# Side-chain swaps in a minibinder against a deoxynucleoside kinase domain

The target is a deoxynucleoside kinase domain-containing protein from Eubacteriales.

Target sequence: MRKQVFIINGQGGVGKDTICNCAAQYFRVRNVSSITPIVEIARFAGWDGQKTLAARRLLSQLKQAFTEFNDLSFTYCLKAYQDFLGSDDEILFLHVREPEEIERLKTAIGPDCRTLLVRRSGLSARHYGNRSDDEVESYPYDLYFDNHPPLDTLPERVRNFFEKL

Starting minibinder sequence: QRPLEDPEFRRRFAELLQQGINTFEDFLRALREENPNIEFTQEDILEFRMYFDDWHSDPDDEGDIKFLQ

This is the structural model for those sequences.
């Protein structure tokens, strides 16, 4: 398999990390989150690591501030891409939530990179009946993966999805 | 009825996520302690892990729990 790079996103509860873990059963996967350098700054500043609602708001605000100041998360992801190119890993997942940051990063990496939205359609209207139009799903992703039941077939469905690309 | 199909269970689940418990094991323990009369299936637990892991991924402020409210 040739090296593949994805900017991956999904609303809460879709199982984005579950999909990545399934892929890791079959491929050498590297997962990189755009929030990682922000988490490190917050921990240096005394954050205890608990992702309470207030802490998550802080992380989002810090990410935006450092994006404006020195483009920290974007630069971190680009370095991760370069490191991936020199590695034996087969798949890179870049975890990015903000549509404008997804677009900027995709543009900077170029044709090596595809955007992937994980969705979870399913057994209950709670995912769709309570969903409002939000930023995560408004971006025009290159690819979509539906994490539908049953869960015991999910690893094979993930394997087949990435093998066909 | 699956647990997350019950609006009251979803509300408490979302409140528990917002406490910032660091590991899924501790989160699941807390969830069981609040609901001693509910037996969670393996499929239920896998679903809870999806919400937990997504909550601990990159933040989107309150967007990641909107489905639960």
């Amino acid at each position: 398999m040739r090296k593949q790079v994805f900017i991956i996103n999904g609303q809460g509860g879709v199982g984005k990390d579950t999909i990545c873990n399934c892929a890791a059963q079959y491929f050498r996967v590297r997962n990189v989150s755009s929030i990682t350098p922000i988490v490190e700054i917050a921990r240096f500043a005394g954050w205890d690591g608990q992702k309470t609602l207030a802490a998550r708001r802080l992380l989002s605000q810090l990410k935006q501030a450092f994006t404006e100041f020195n483009d920290l998360s974007f630069t971190y992801c680009l370095k991760a891409y370069q490191d991936f190119l020199g590695s034996d890993d087969e798949i890179l997942f870049l975890h990015v939530r903000e549509p404008e940051e997804i677009e900027r990063l995709k543009t900077a990496i170029g044709p090596d990179c595809r955007t992937l939205l994980v969705r979870r359609s399913g057994l209950s209207a709670r995912h769709y009946g309570n969903r409002s139009d939000d930023e995560v799903e408004s971006y025009p992703y290159d690819l979509y993966f539906d994490n539908h039941p049953p869960l015991d077939t999910l690893p094979e469905r993930v394997r087949n999805f990435f093998e066909k690309l | 009825q699956r647990p997350l199909e019950d609006p009251e269970f979803r509300r408490r689940f979302a409140e528990l996520l917002q406490q910032g418990i660091n590991t899924f094991e501790d989160f699941l323990r807390a969830l069981r302690e609040e609901n001693p009369n509910i037996e969670f299936t393996q499929e239920d637990i896998l679903e809870f892990r999806m919400y937990f892991d997504d909550w601990h991924s990159d933040p989107d402020d309150e967007g990641d729990i909107k489905f639960l409210q």

All structures and binding effects described here come from computation, not from measurement.

1. The first candidate puts alanine in place of the binder's Asp61, a loop residue that only grazes the target's Leu53, Arg56, Arg57 and Ser60. The swap is predicted to be harmless but brings no gain, so the starting design remains the incumbent. Alanine keeps a faint touch on Ser60. The aspartate forms no steady salt bridge with either arginine in this pose, which probably leaves little to lose.

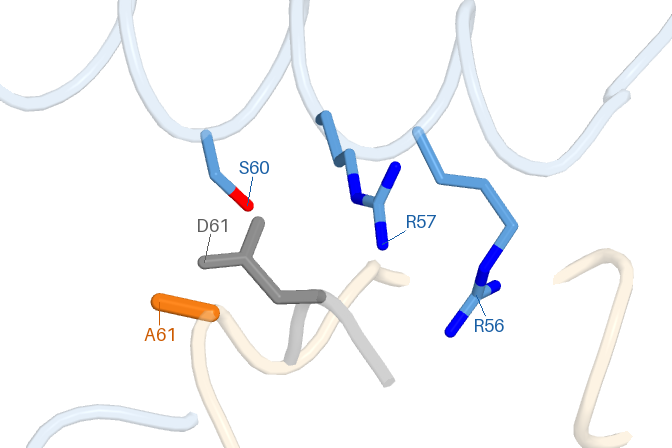
Alanine in place of Asp61 near the target's Arg56, Arg57 and Ser60, with the old side chain gray, the new one orange and target residues blue. These views use one predicted model apiece and draw its polar contacts as dashes; the text counts only contacts that most of the models share.

2. Isoleucine goes in place of Asp64, in the binder's fourth helix, where the aspartate makes salt bridges with the target's Arg56 and Arg97. The modelled interaction gets stronger, and this candidate becomes the incumbent. The pose shifts, leaving Ile64 lightly against the target's Gly12 and Gly13. The binder's Glu43 gains contact with the target's Pro150 and Leu151, while its Gln18 lets go of the target's Leu53. The benefit may come from this reseating, since isoleucine itself touches so little.

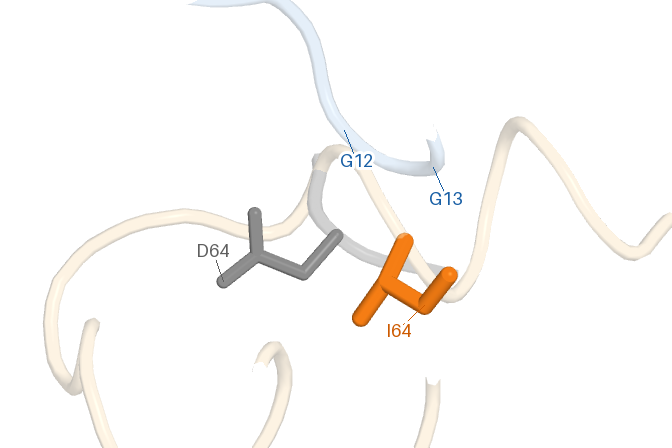
Isoleucine in place of Asp64 near the target's Gly12 and Gly13, with the old binder laid onto the new pose.

3. Next comes alanine in place of Pro59, a binder loop residue resting on the target's Ile35 and Val39. This is expected to hurt, and the incumbent stays. Alanine lies against the target's Leu59 instead. Proline's ring probably covers the hydrophobic patch better, and it may also hold the loop in a useful shape.

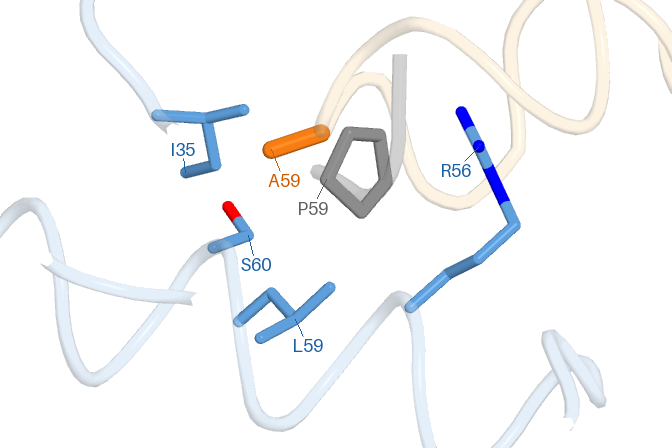
Alanine in place of Pro59 among the target's Ile35, Arg56, Leu59 and Ser60, with the old binder laid onto the new pose.

4. This candidate has glycine in place of Tyr51, which reaches from the binder's third helix to lie on the target's Gly13 and hydrogen-bond to its Arg120. The swap is predicted to be harmful and is dropped. Glycine makes no lasting contact. Losing the ring and hydroxyl is the likely cost, and glycine's flexibility may also loosen the helix.

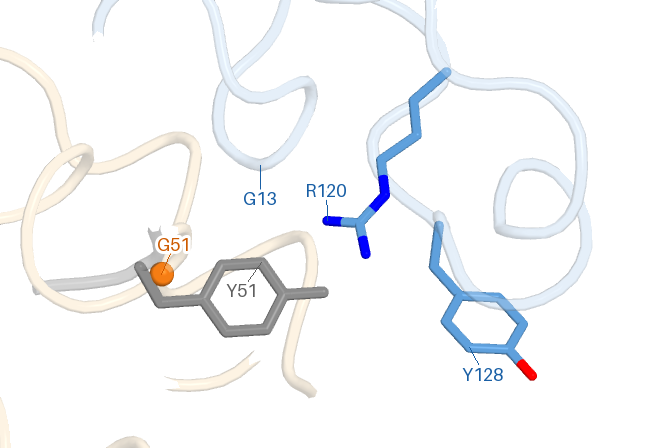
Glycine in place of Tyr51, with the target's Gly13, Arg120 and Tyr128.

5. Two swaps come together: proline in place of the binder's Ile21, in a loop, and glutamate in place of its Lys66, in the fourth helix. Neither old residue has a steady hold on the target. The modelled interaction is essentially unchanged, and neither swap is kept. Pro21 stays clear of the target and Glu66 just brushes its Asn130, which fits peripheral roles for both.

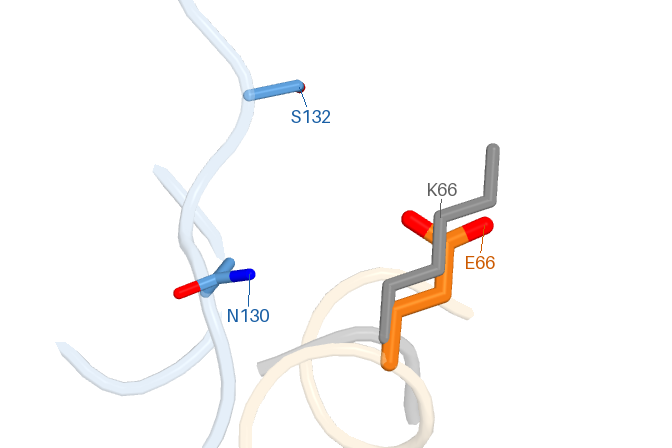
Glutamate in place of Lys66 near the target's Asn130 and Ser132.

6. Leucine is tried in place of Met50, a third-helix residue nestled against the target's Gly15, Thr18, Arg120 and Leu151. It is predicted to be harmless, with no advantage, so the incumbent stands. Leucine keeps those partners except Thr18. A hydrophobic side chain of similar size seems to do much the same job in this pose.

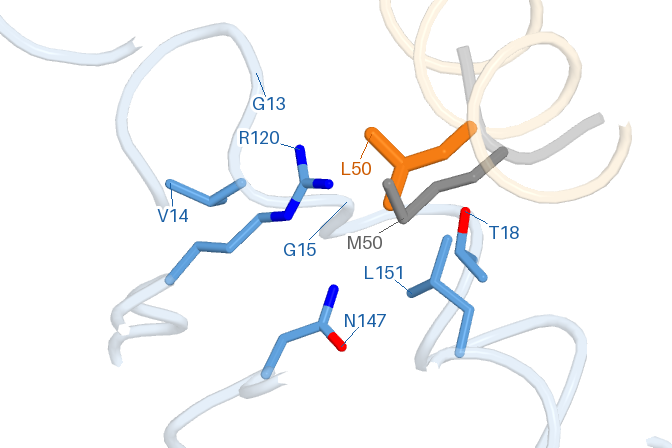
Leucine in place of Met50 beside the target's Gly15, Thr18, Arg120 and Leu151.

7. In the binder's first helix, tyrosine goes in place of Arg10, which lies along the target's His127 and Tyr128 and hydrogen-bonds to the His127 backbone. The modelled interaction gets much weaker, and the candidate is set aside. Tyrosine touches the target's Arg126 instead, and the binder's Phe67 loses the target's Tyr128. A rigid ring probably cannot reproduce the reach and hydrogen bonding of arginine along this stretch.

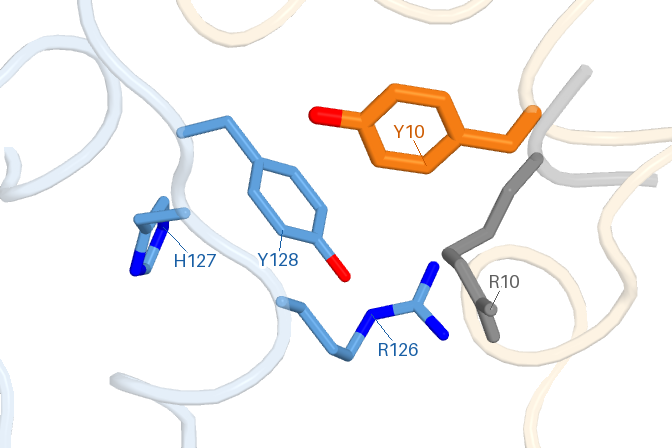
Tyrosine in place of Arg10, with the target's Arg126, His127 and Tyr128.

8. The next swap is tyrosine in place of Ile64, which only skims the target's Gly12 and Gly13. It is expected to hurt, so isoleucine stays. The ring sits more fully on both glycines, but the binder's Phe67 loses the target's Gly12, and its Asp58 loses a salt bridge with the target's Arg97. The extra bulk may improve local contact at the expense of the neighbours.

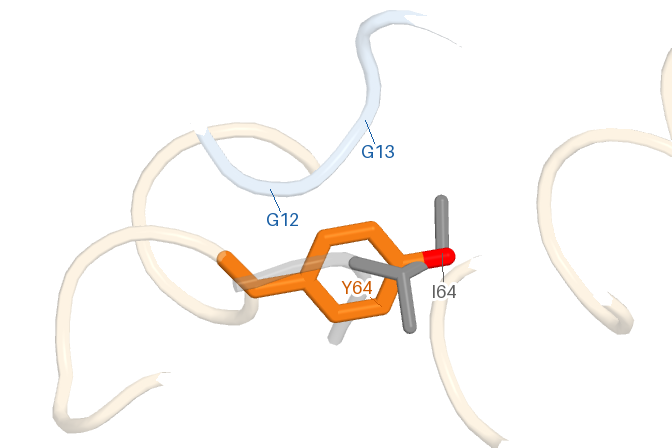
Tyrosine in place of Ile64 against the target's Gly12 and Gly13.

9. Aspartate goes in place of His56, near the end of the binder's third helix, where the backbone hydrogen-bonds to the target's Lys51. The change is predicted to be very harmful and is not kept. Asp56 retains that bond and adds a salt bridge with Lys51, so the local contacts do not explain the result. Farther away, the binder's Glu43 and Leu46 lose contacts with the target's Pro150 to Asp152, which may reflect poorer seating of the helix.

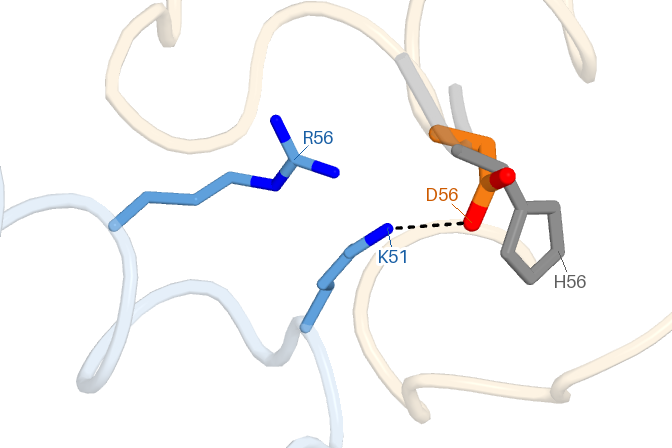
Aspartate in place of His56, with the target's Lys51 and Arg56.

10. Here asparagine stands in place of Glu47, a third-helix residue that forms a salt bridge with the target's Arg120 and touches its Leu151. This is expected to hurt badly, and the incumbent holds. Asparagine still reaches both, but offers Arg120 only a neutral hydrogen bond. The binder's Met50 and Tyr51 also lose that arginine, suggesting that glutamate's charge and length help position it for several partners.

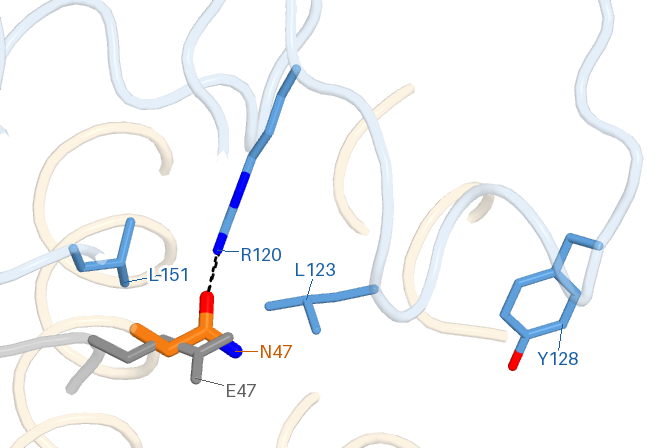
Asparagine in place of Glu47, with the target's Arg120, Leu123, Tyr128 and Leu151.

11. This candidate combines aspartate in place of Trp55 with glutamate in place of Lys66. The tryptophan, in the binder's third helix, leans on the target's Lys51 and Arg56 and makes a backbone hydrogen bond to Lys51, while Lys66 has no steady partner. The modelled interaction gets stronger, and both swaps enter the new incumbent. Asp55 keeps the backbone bond and forms salt bridges with both basic residues, while Glu66 stays unengaged. The pose shifts, bringing the binder's Gln18 onto the target's Lys51 and Thr52. Charge pairing at position 55 is a plausible reason, but neither swap is tested alone.

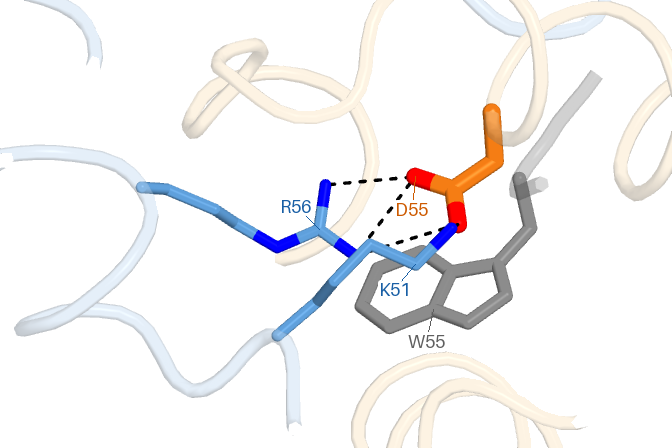
Aspartate in place of Trp55 beside the target's Lys51 and Arg56.

12. Aspartate is tried in place of Asn37, a binder loop residue with no lasting target contact. The swap is predicted to make no real difference and is left out. Asp37 finds no partner either, so the added charge is probably too remote to matter.

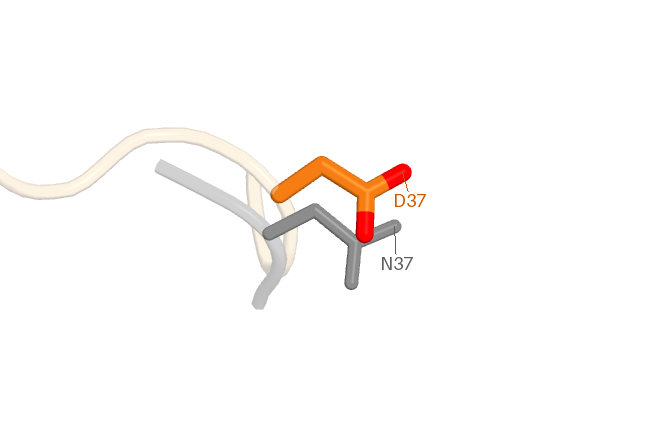
Aspartate in place of Asn37, with no target residue close enough to be drawn.

13. In the fourth helix, methionine goes in place of Phe67, which rests on the target's Leu123 and His127. The modelled interaction holds about level, and the incumbent is retained. Methionine keeps His127 and trades Leu123 for the target's Tyr128. A flexible nonpolar chain appears able to stand in for the ring here.

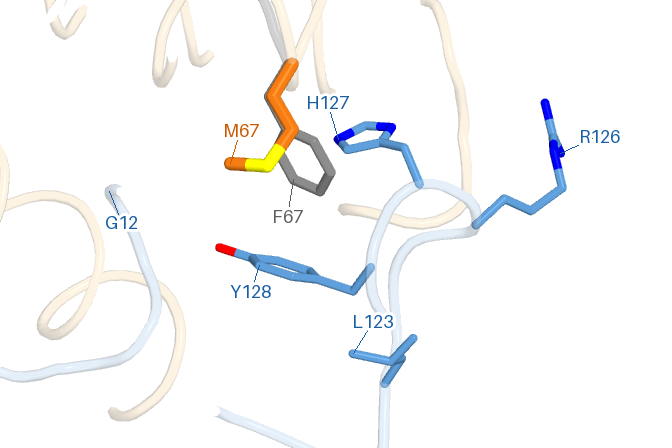
Methionine in place of Phe67 near the target's Leu123, Arg126, His127 and Tyr128.

14. Isoleucine goes in place of Leu46, a third-helix residue lying against the target's Leu151. This is predicted to be harmless without helping, so leucine remains. Isoleucine meets the same partner, suggesting that the contact tolerates either branching pattern.

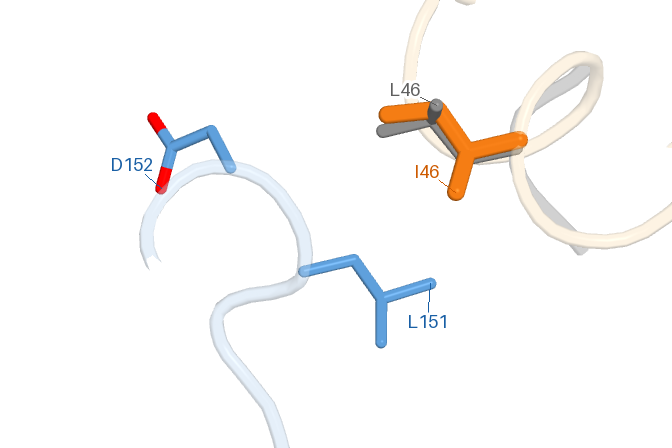
Isoleucine in place of Leu46, with the target's Leu151 and Asp152.

15. Leucine in place of Met50 returns, now in the incumbent carrying Asp55 and Glu66, where methionine touches the target's Gly15, Thr18 and Leu151. The swap is predicted to be helpful, and the candidate takes over as incumbent. Leucine keeps these contacts and adds the target's Arg120, which methionine lost when the pose shifted. That recovery may explain why a swap that was neutral in candidate 6 now pays off.

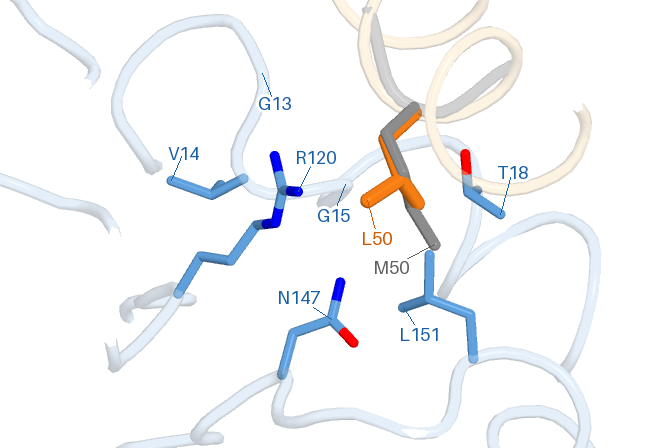
Leucine in place of Met50 among the target's Gly15, Thr18, Arg120 and Leu151.

16. Alanine in place of Glu47 is paired with tryptophan in place of Phe67. The glutamate holds the salt bridge to the target's Arg120, and the phenylalanine lies on the target's Arg126 and Tyr128. The modelled interaction gets far weaker, and neither swap is kept. The binder has no reliable predicted placement, so new contacts cannot be assigned. Losing the salt bridge would fit candidate 10, but the larger ring at position 67 could also contribute.

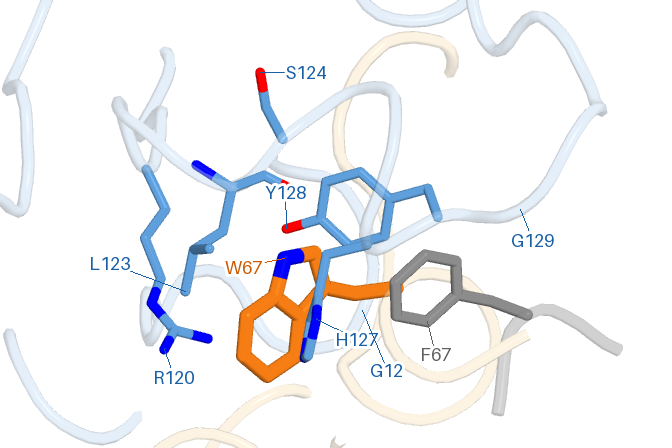
Tryptophan in place of Phe67 near the target's Leu123, Ser124, His127 and Tyr128, with the variant laid onto the earlier design's pose.

The best design is candidate 15, which differs from the start by Leu50, Asp55, Ile64 and Glu66. Its predicted interaction is far stronger than the starting design's, and its interface is modelled with confidence.

Final sequence: QRPLEDPEFRRRFAELLQQGINTFEDFLRALREENPNIEFTQEDILEFRLYFDDDHSDPDDEGIIEFLQ

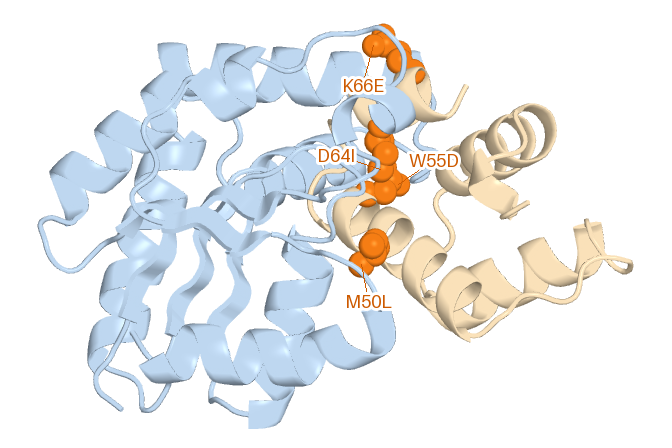
The whole final complex, with the target pale blue, the binder pale orange and the side chains that differ from the start as orange spheres.

The predictions favor a binder whose third helix lies along the target's glycine-rich loop, with acidic side chains meeting the surrounding basic residues. The binder needs glutamate at 47 for the target's Arg120, and the best design pairs Asp55 with the target's Lys51 and Arg56. The binder's Asp54 hydrogen-bonds to the target backbone from Gly13 to Asp17, while its Asp58, Asp60, Asp61 and Glu62 form salt bridges among the target's Lys16, Arg57 and Arg97. Of these five, only Asp61 is varied, and only in the starting pose.

The favored packing comes from the binder's leucine at 50, leucine or isoleucine at 46, tyrosine at 51, proline at 59, isoleucine at 64 and phenylalanine or methionine at 67. Its Arg10 and His56 are also worth keeping. The predictions argue against a short, neutral residue at 47, glycine at 51, alanine at 59, and tyrosine at 10 or 64. They also disfavor aspartate at 56 despite its salt bridge, so a new charge pair is best judged by what happens across the whole interface.